# Nanobody variants against ribosomal protein eL30

A surface that mixes charged and greasy side chains poses a chemical problem: a binder must cover the nonpolar parts without stripping water from charges it cannot pair. The site here, on large ribosomal subunit protein eL30 from TACK group archaea, sets lysines, arginines and glutamates among leucines and tyrosines, across helices and a strand. The structures are predictions, and every verdict on binding is computed from them, not measured.

Target sequence: MSSEVESELYLASKSGKVILGAKKVIRQLKSGNNPKLVVLASNIPEELRMELEYLSKLAGVPIYKYPGKSLDLGRAFKRPFFVSAAAIMEEGESRIIDVLRKLEESR

Starting nanobody: EVQLVESGGGVVQPGRSLRLSCAASGFTFSDHNMHWVRQAPGKGLEWIGNIDEGGSPSYNPSLKSLVTISRDDSTNTLYLQMNSLRAEDTAIYYCARDGHVILIPGYWGKGTLVTVSS

This is the structural model for those sequences.
């Protein structure tokens, strides 16, 4: 689990535009207002995971399978609540996409 | 090094069938969920489908009747069978290994071009 990823997620929430919450992200995808990235916590309920993965794949939106649980993802965004899914709508100053690309390349 | 090499592309007439192959090396192929994606000229990525470690495929509903994904773990090869090809199926076709991030380029092949023209 890379602390760089978590730092970049937080930076996106500070300097860009991030939506927190699985049902909110589903609404964005259904409305055609596509995120740059969807993030899923490891313990997201199965039906939400399946719907988010399906909608994101159809929209061509990348999906990061965050290895931590919804509590950990909430902490990464420095929020006091569980986050099962999040959407990066605008990266702002964050380099999250580049960081994730490098993560995939190193595997 | 992880490598994915697609082959089998070319120019085909509408209505014909085509089978694409993806040769995998540098990792334990049988342990990974594998995807096919495509990108038509000037368009975004379109997910075609995937096949899991157990050999169970899932498909983009718009393409489900036209495509079949299979894998041969003994030869480390992923396949895409496409039938009844149409001009809109013209695209670069990529195989990809599932990882931390689905649909971000990292462990994708360089692609194989399929051109469907009359």

Residues are numbered sequentially along each chain, not by an antibody scheme. Each variant is built on and compared with the reference, the best design so far. The starting binder meets the target mainly through its CDR3 loop.

## 1. Positions 35 and 107

Changing histidine 35 to aspartate and tyrosine 107 to phenylalanine scores above the start, giving a new reference. In CDR1, Asp35 forms a salt bridge with target Lys57, which histidine only grazed. In CDR3, Phe107 still rests against target Glu104 and Glu105 but loses tyrosine's hydrogen bonds to their backbone. Binder Arg97 gains a salt bridge to target Glu104, while Asp98 loses one to target Lys65. Neither change can be credited alone.

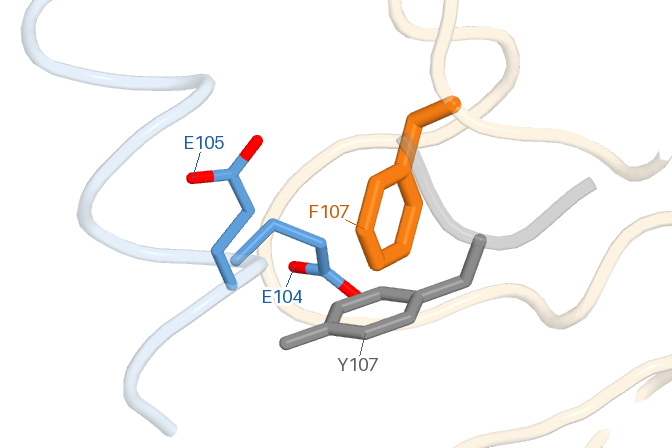
Tyrosine 107 to phenylalanine beside target Glu104 and Glu105, with the old side chain overlaid in gray, the new one orange and the target blue. These views use one predicted model apiece and draw its polar contacts as dashes; only those that persist from model to model count as bonds in the text.

## 2. Position 103

Changing leucine 103 to tryptophan scores below the reference. The larger CDR3 residue keeps leucine's contact with target Lys57 and reaches Val61 and Ile63. However, the binder shifts, and its His100 loses a backbone hydrogen bond with target Lys65. The ring may fit only by displacing the loop.

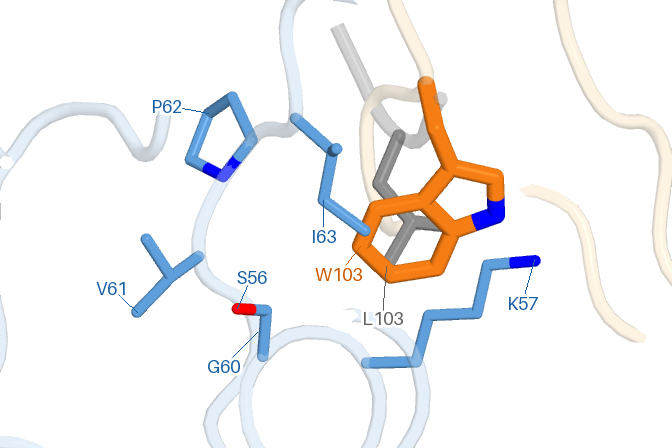
Leucine 103 to tryptophan near target Lys57, Val61 and Ile63.

## 3. Position 99

Changing glycine 99 to asparagine is predicted to be harmful. Glycine's backbone hydrogen bond to target Lys65 gives way to contact with target Glu104. The binder moves, and its neighbouring His100 also loses backbone pairing with Lys65, suggesting little room for a side chain here in CDR3.

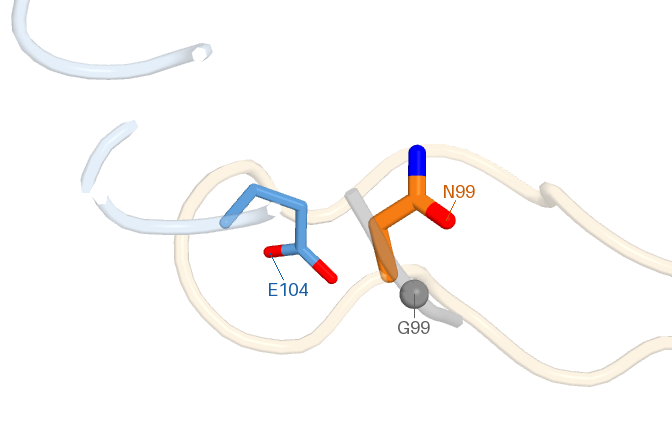
Glycine 99 to asparagine, overlaid beside target Glu104.

## 4. Position 98

With aspartate 98 changed to asparagine, the variant comes out behind in the prediction. In the reference, this CDR3 aspartate forms a salt bridge with target Lys57. The neutral amide finds no lasting partner, and binder Asp35 loses its bridge too. Since size hardly changes, charge probably explains the difference.

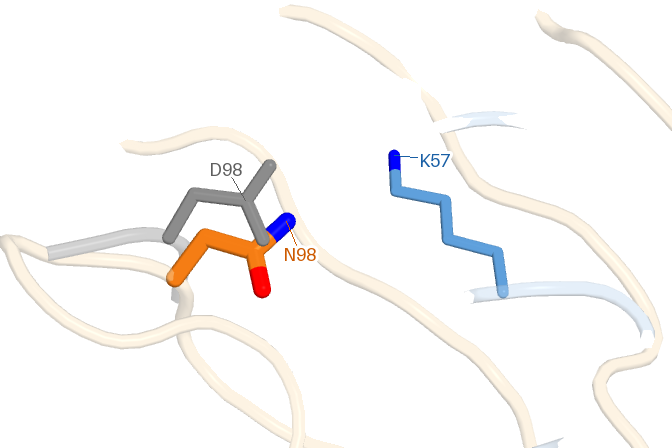
Aspartate 98 to asparagine near target Lys57.

## 5. Position 100

Changing histidine 100 to lysine scores below the reference. Lysine keeps a backbone hydrogen bond to target Glu104, but the binder shifts, losing histidine's contact with target Leu103 and its backbone pairing with target Lys65. A flexible, charged chain seems a poor substitute for a ring at this CDR3 position.

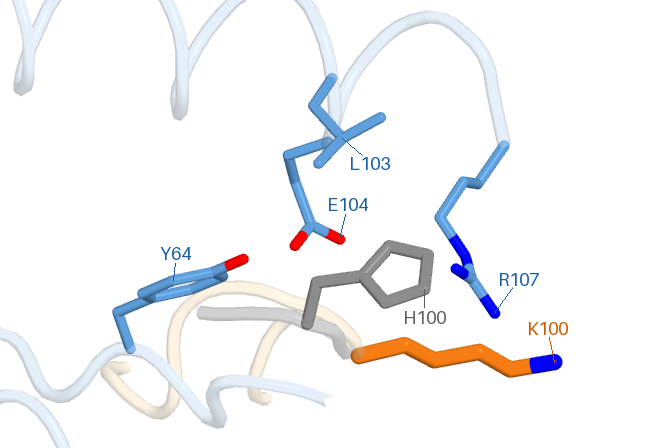
Histidine 100 to lysine among target Tyr64, Leu103, Glu104 and Arg107.

## 6. Positions 32 and 98

Changing histidine 32 to tyrosine and aspartate 98 to glutamate is predicted to be helpful, and both are carried forward. Glu98 preserves the salt bridge to target Lys57 with a longer reach. In CDR1, His32 brushed target Arg107, whereas Tyr32 has no consistent contact. Binder Ile102 gains contact with target Lys65, and binder Arg97 no longer sits near the like charge of target Arg107. Either change could be responsible.

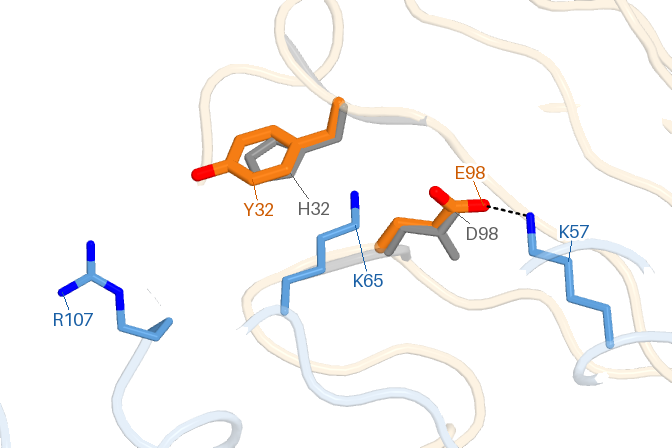
Aspartate 98 to glutamate and histidine 32 to tyrosine, with target Lys57, Lys65 and Arg107.

## 7. Positions 103 and 107

Changing leucine 103 to tyrosine and phenylalanine 107 to tyrosine scores far below the reference. Tyr103 stays against target Lys57 and pairs with the backbone of target Ile63, but the binder repositions. Its residue 107 leaves target Glu104 and Glu105, and His100 loses backbone pairing with target Lys65. The resemblance to variant 2 implicates bulk at 103, without isolating it.

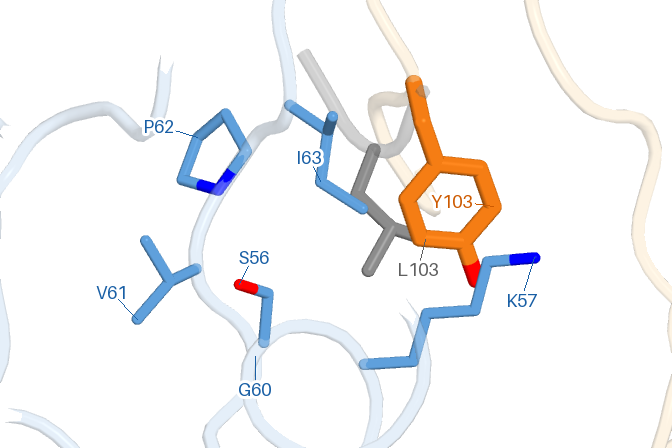
Leucine 103 to tyrosine near target Lys57, Gly60 and Ile63.

## 8. Positions 104 and 107

Together, isoleucine 104 to tyrosine and phenylalanine 107 to tyrosine come out behind in the prediction. Binder Ile104 lies against target Ile97 and Arg101, while Tyr104 relocates to target Lys57, Gly60 and Ile63. Binder Val101 now pairs with the backbone of target Lys65, and Tyr107 disengages. CDR3 appears to slip along the target strand.

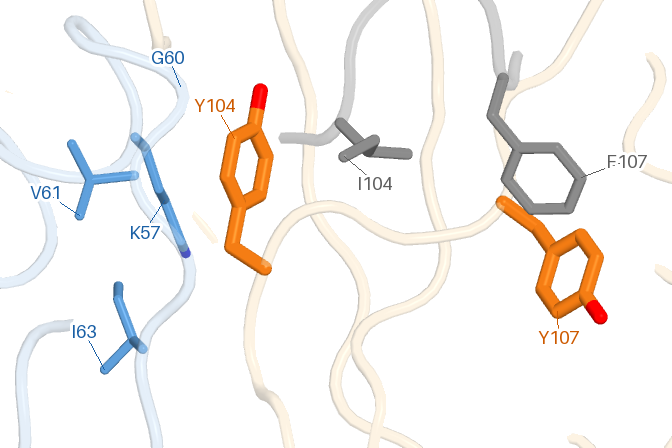
Isoleucine 104 to tyrosine and phenylalanine 107 to tyrosine in overlay, with target Lys57, Gly60, Val61 and Ile63.

## 9. Position 100

Changing histidine 100 to tyrosine scores above the reference and is kept. Tyrosine retains the backbone hydrogen bonds to target Lys65 and Glu104, and extends its packing from target Leu103 to Glu104 and Arg107. Binder Tyr32 also settles against that arginine. Unlike lysine, the larger ring plausibly covers more surface while holding the backbone in place.

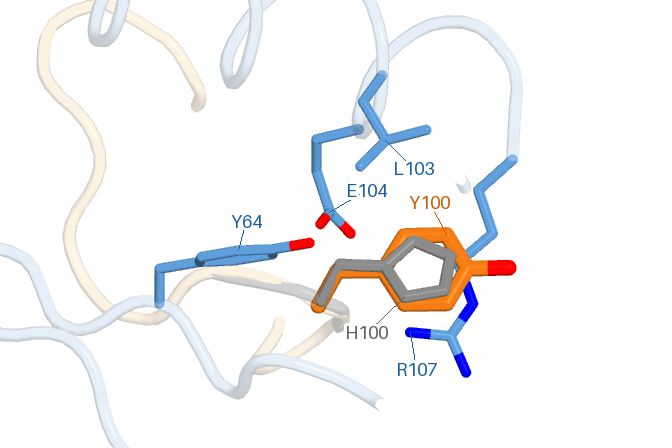
Histidine 100 to tyrosine among target Tyr64, Leu103, Glu104 and Arg107.

## 10. Position 53

Changing the binder's glutamate 53 to threonine is predicted to be harmless, scoring about level, so the reference stands. Neither side chain holds a contact with the target from this CDR2 position. Changes elsewhere, including a hydrogen bond from binder Tyr32 to target Arg107, bring no clear benefit.

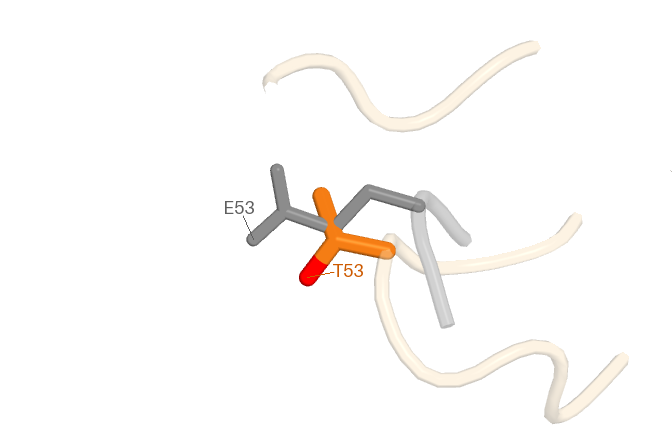
Glutamate 53 to threonine, with no target residue near enough to draw.

## 11. Positions 103 and 104

With leucine 103 changed to glutamine and isoleucine 104 to threonine, the variant comes out far behind in the prediction. Binder residue 103 moves from target Lys57 to Ile63 and Lys65, and residue 104 from target Arg101 to Pro62. The binder's framework residues Trp47 and Asn60 leave target Leu58. New hydrogen bonds apparently cannot offset this displacement.

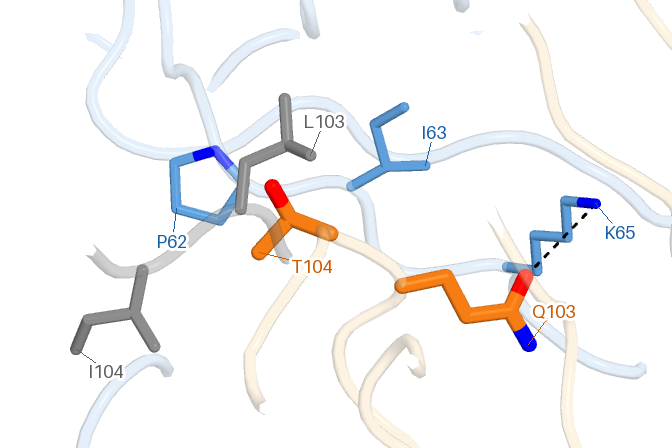
Leucine 103 to glutamine and isoleucine 104 to threonine, overlaid near target Pro62, Ile63 and Lys65.

## 12. Position 99

Changing glycine 99 to tryptophan is predicted to be very harmful. Glycine lies just within reach of target Lys65, Glu104 and Arg107. Tryptophan leans on Glu104, the binder shifts, and its framework loses contact with target Leu58. As with asparagine, crowding or loss of glycine's backbone freedom is the likely cause.

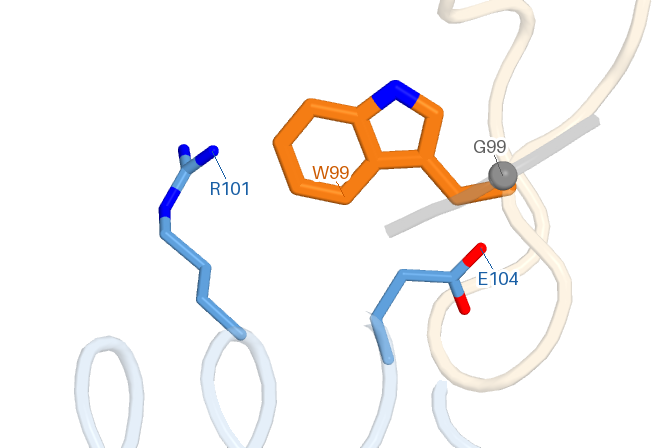
Glycine 99 to tryptophan, overlaid near target Arg101 and Glu104.

## 13. Position 35

Changing aspartate 35 to histidine comes out ahead in the prediction, returning the starting residue to the reference. Position 35 gives up its salt bridge and only skims target Lys57. Binder Glu98 switches from that lysine to target Lys65, which also gains a hydrogen bond from the backbone of binder Gly99. This arrangement may be worth more than directing both acids at Lys57.

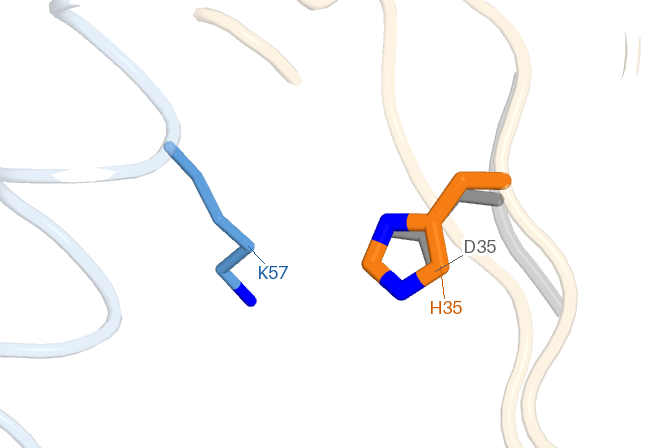
Aspartate 35 to histidine near target Lys57.

## 14. Position 104

Changing isoleucine 104 to threonine scores above the reference and is carried forward. The smaller, polar residue stays against target Arg101 but no longer reaches target Leu100, and binder Pro105 loses a backbone hydrogen bond to that arginine. These losses do not explain the gain. The result does point to glutamine 103 as the likelier problem in variant 11, although the backgrounds differ.

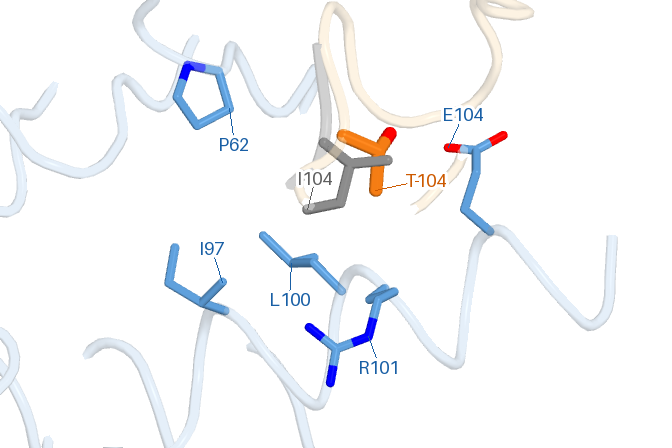
Isoleucine 104 to threonine near target Pro62, Ile97, Leu100 and Arg101.

## 15. Position 107

Changing phenylalanine 107 to arginine is predicted to be harmful. The ring covers target Glu104 and Glu105, whereas arginine touches only Glu105 and forms no salt bridge. Binder Arg97 also loses its salt bridge and hydrogen bond to target Glu104. A flat ring seems to suit these glutamates better than another positive charge.

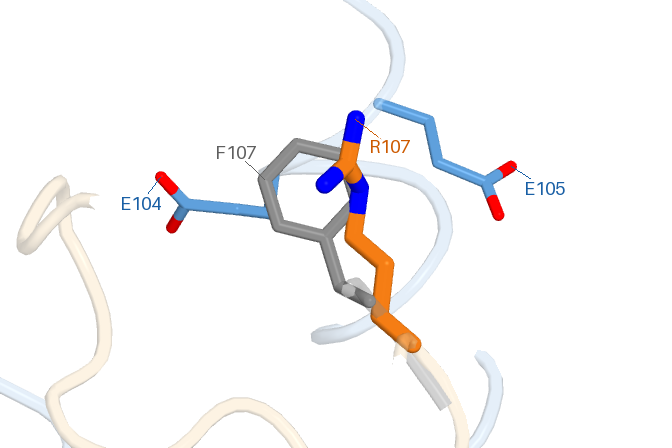
Phenylalanine 107 to arginine beside target Glu104 and Glu105.

## 16. Positions 100 and 102

Changing tyrosine 100 to glutamine and isoleucine 102 to leucine scores far below the reference. Tyr100 and Ile102 pair with the backbone of target Lys65 and Ile63, respectively, and Ile102 also contacts target Glu53 and Lys57. The variant cannot be placed reliably, so its contacts are unknown. Removing both a ring and a strand-favoring, beta-branched residue may undermine that pairing.

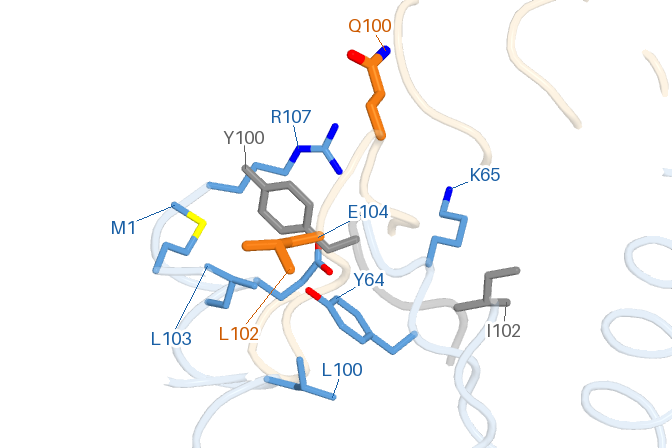
Tyrosine 100 to glutamine and isoleucine 102 to leucine, laid onto the reference pose near target Tyr64, Lys65, Leu103 and Glu104.

## The best design

Variant 14 is best overall, scoring far above the start with a confidently predicted interface. It carries histidine 32 to tyrosine, aspartate 98 to glutamate, histidine 100 to tyrosine, isoleucine 104 to threonine and tyrosine 107 to phenylalanine.

Final sequence: EVQLVESGGGVVQPGRSLRLSCAASGFTFSDYNMHWVRQAPGKGLEWIGNIDEGGSPSYNPSLKSLVTISRDDSTNTLYLQMNSLRAEDTAIYYCAREGYVILTPGFWGKGTLVTVSS

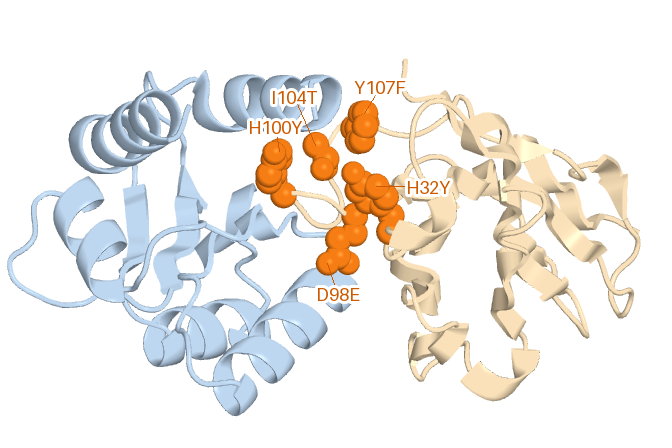
The final complex, with the target pale blue, the binder pale orange and side chains that differ from the start as orange spheres.

## What this target wants

The predictions favor a CDR3 whose backbone pairs with target Lys65 and Ile63 through binder Tyr100 and Ile102. They prefer an aromatic ring at 100, glycine at 99, an acid at 98, leucine at 103 and the compact threonine at 104. Binder Phe107 and Arg97 engage target Glu104, while the framework rests on target Tyr54, Lys57 and Leu58. With Glu98 present, histidine is favored over aspartate at 35.

They disfavor side chains at binder position 99, large rings at 103, loss of charge at 98, and long positive side chains at 100 or 107. Added contacts alone are a poor guide: every variant that shifts the binder's placement comes out behind, whatever new interactions it makes.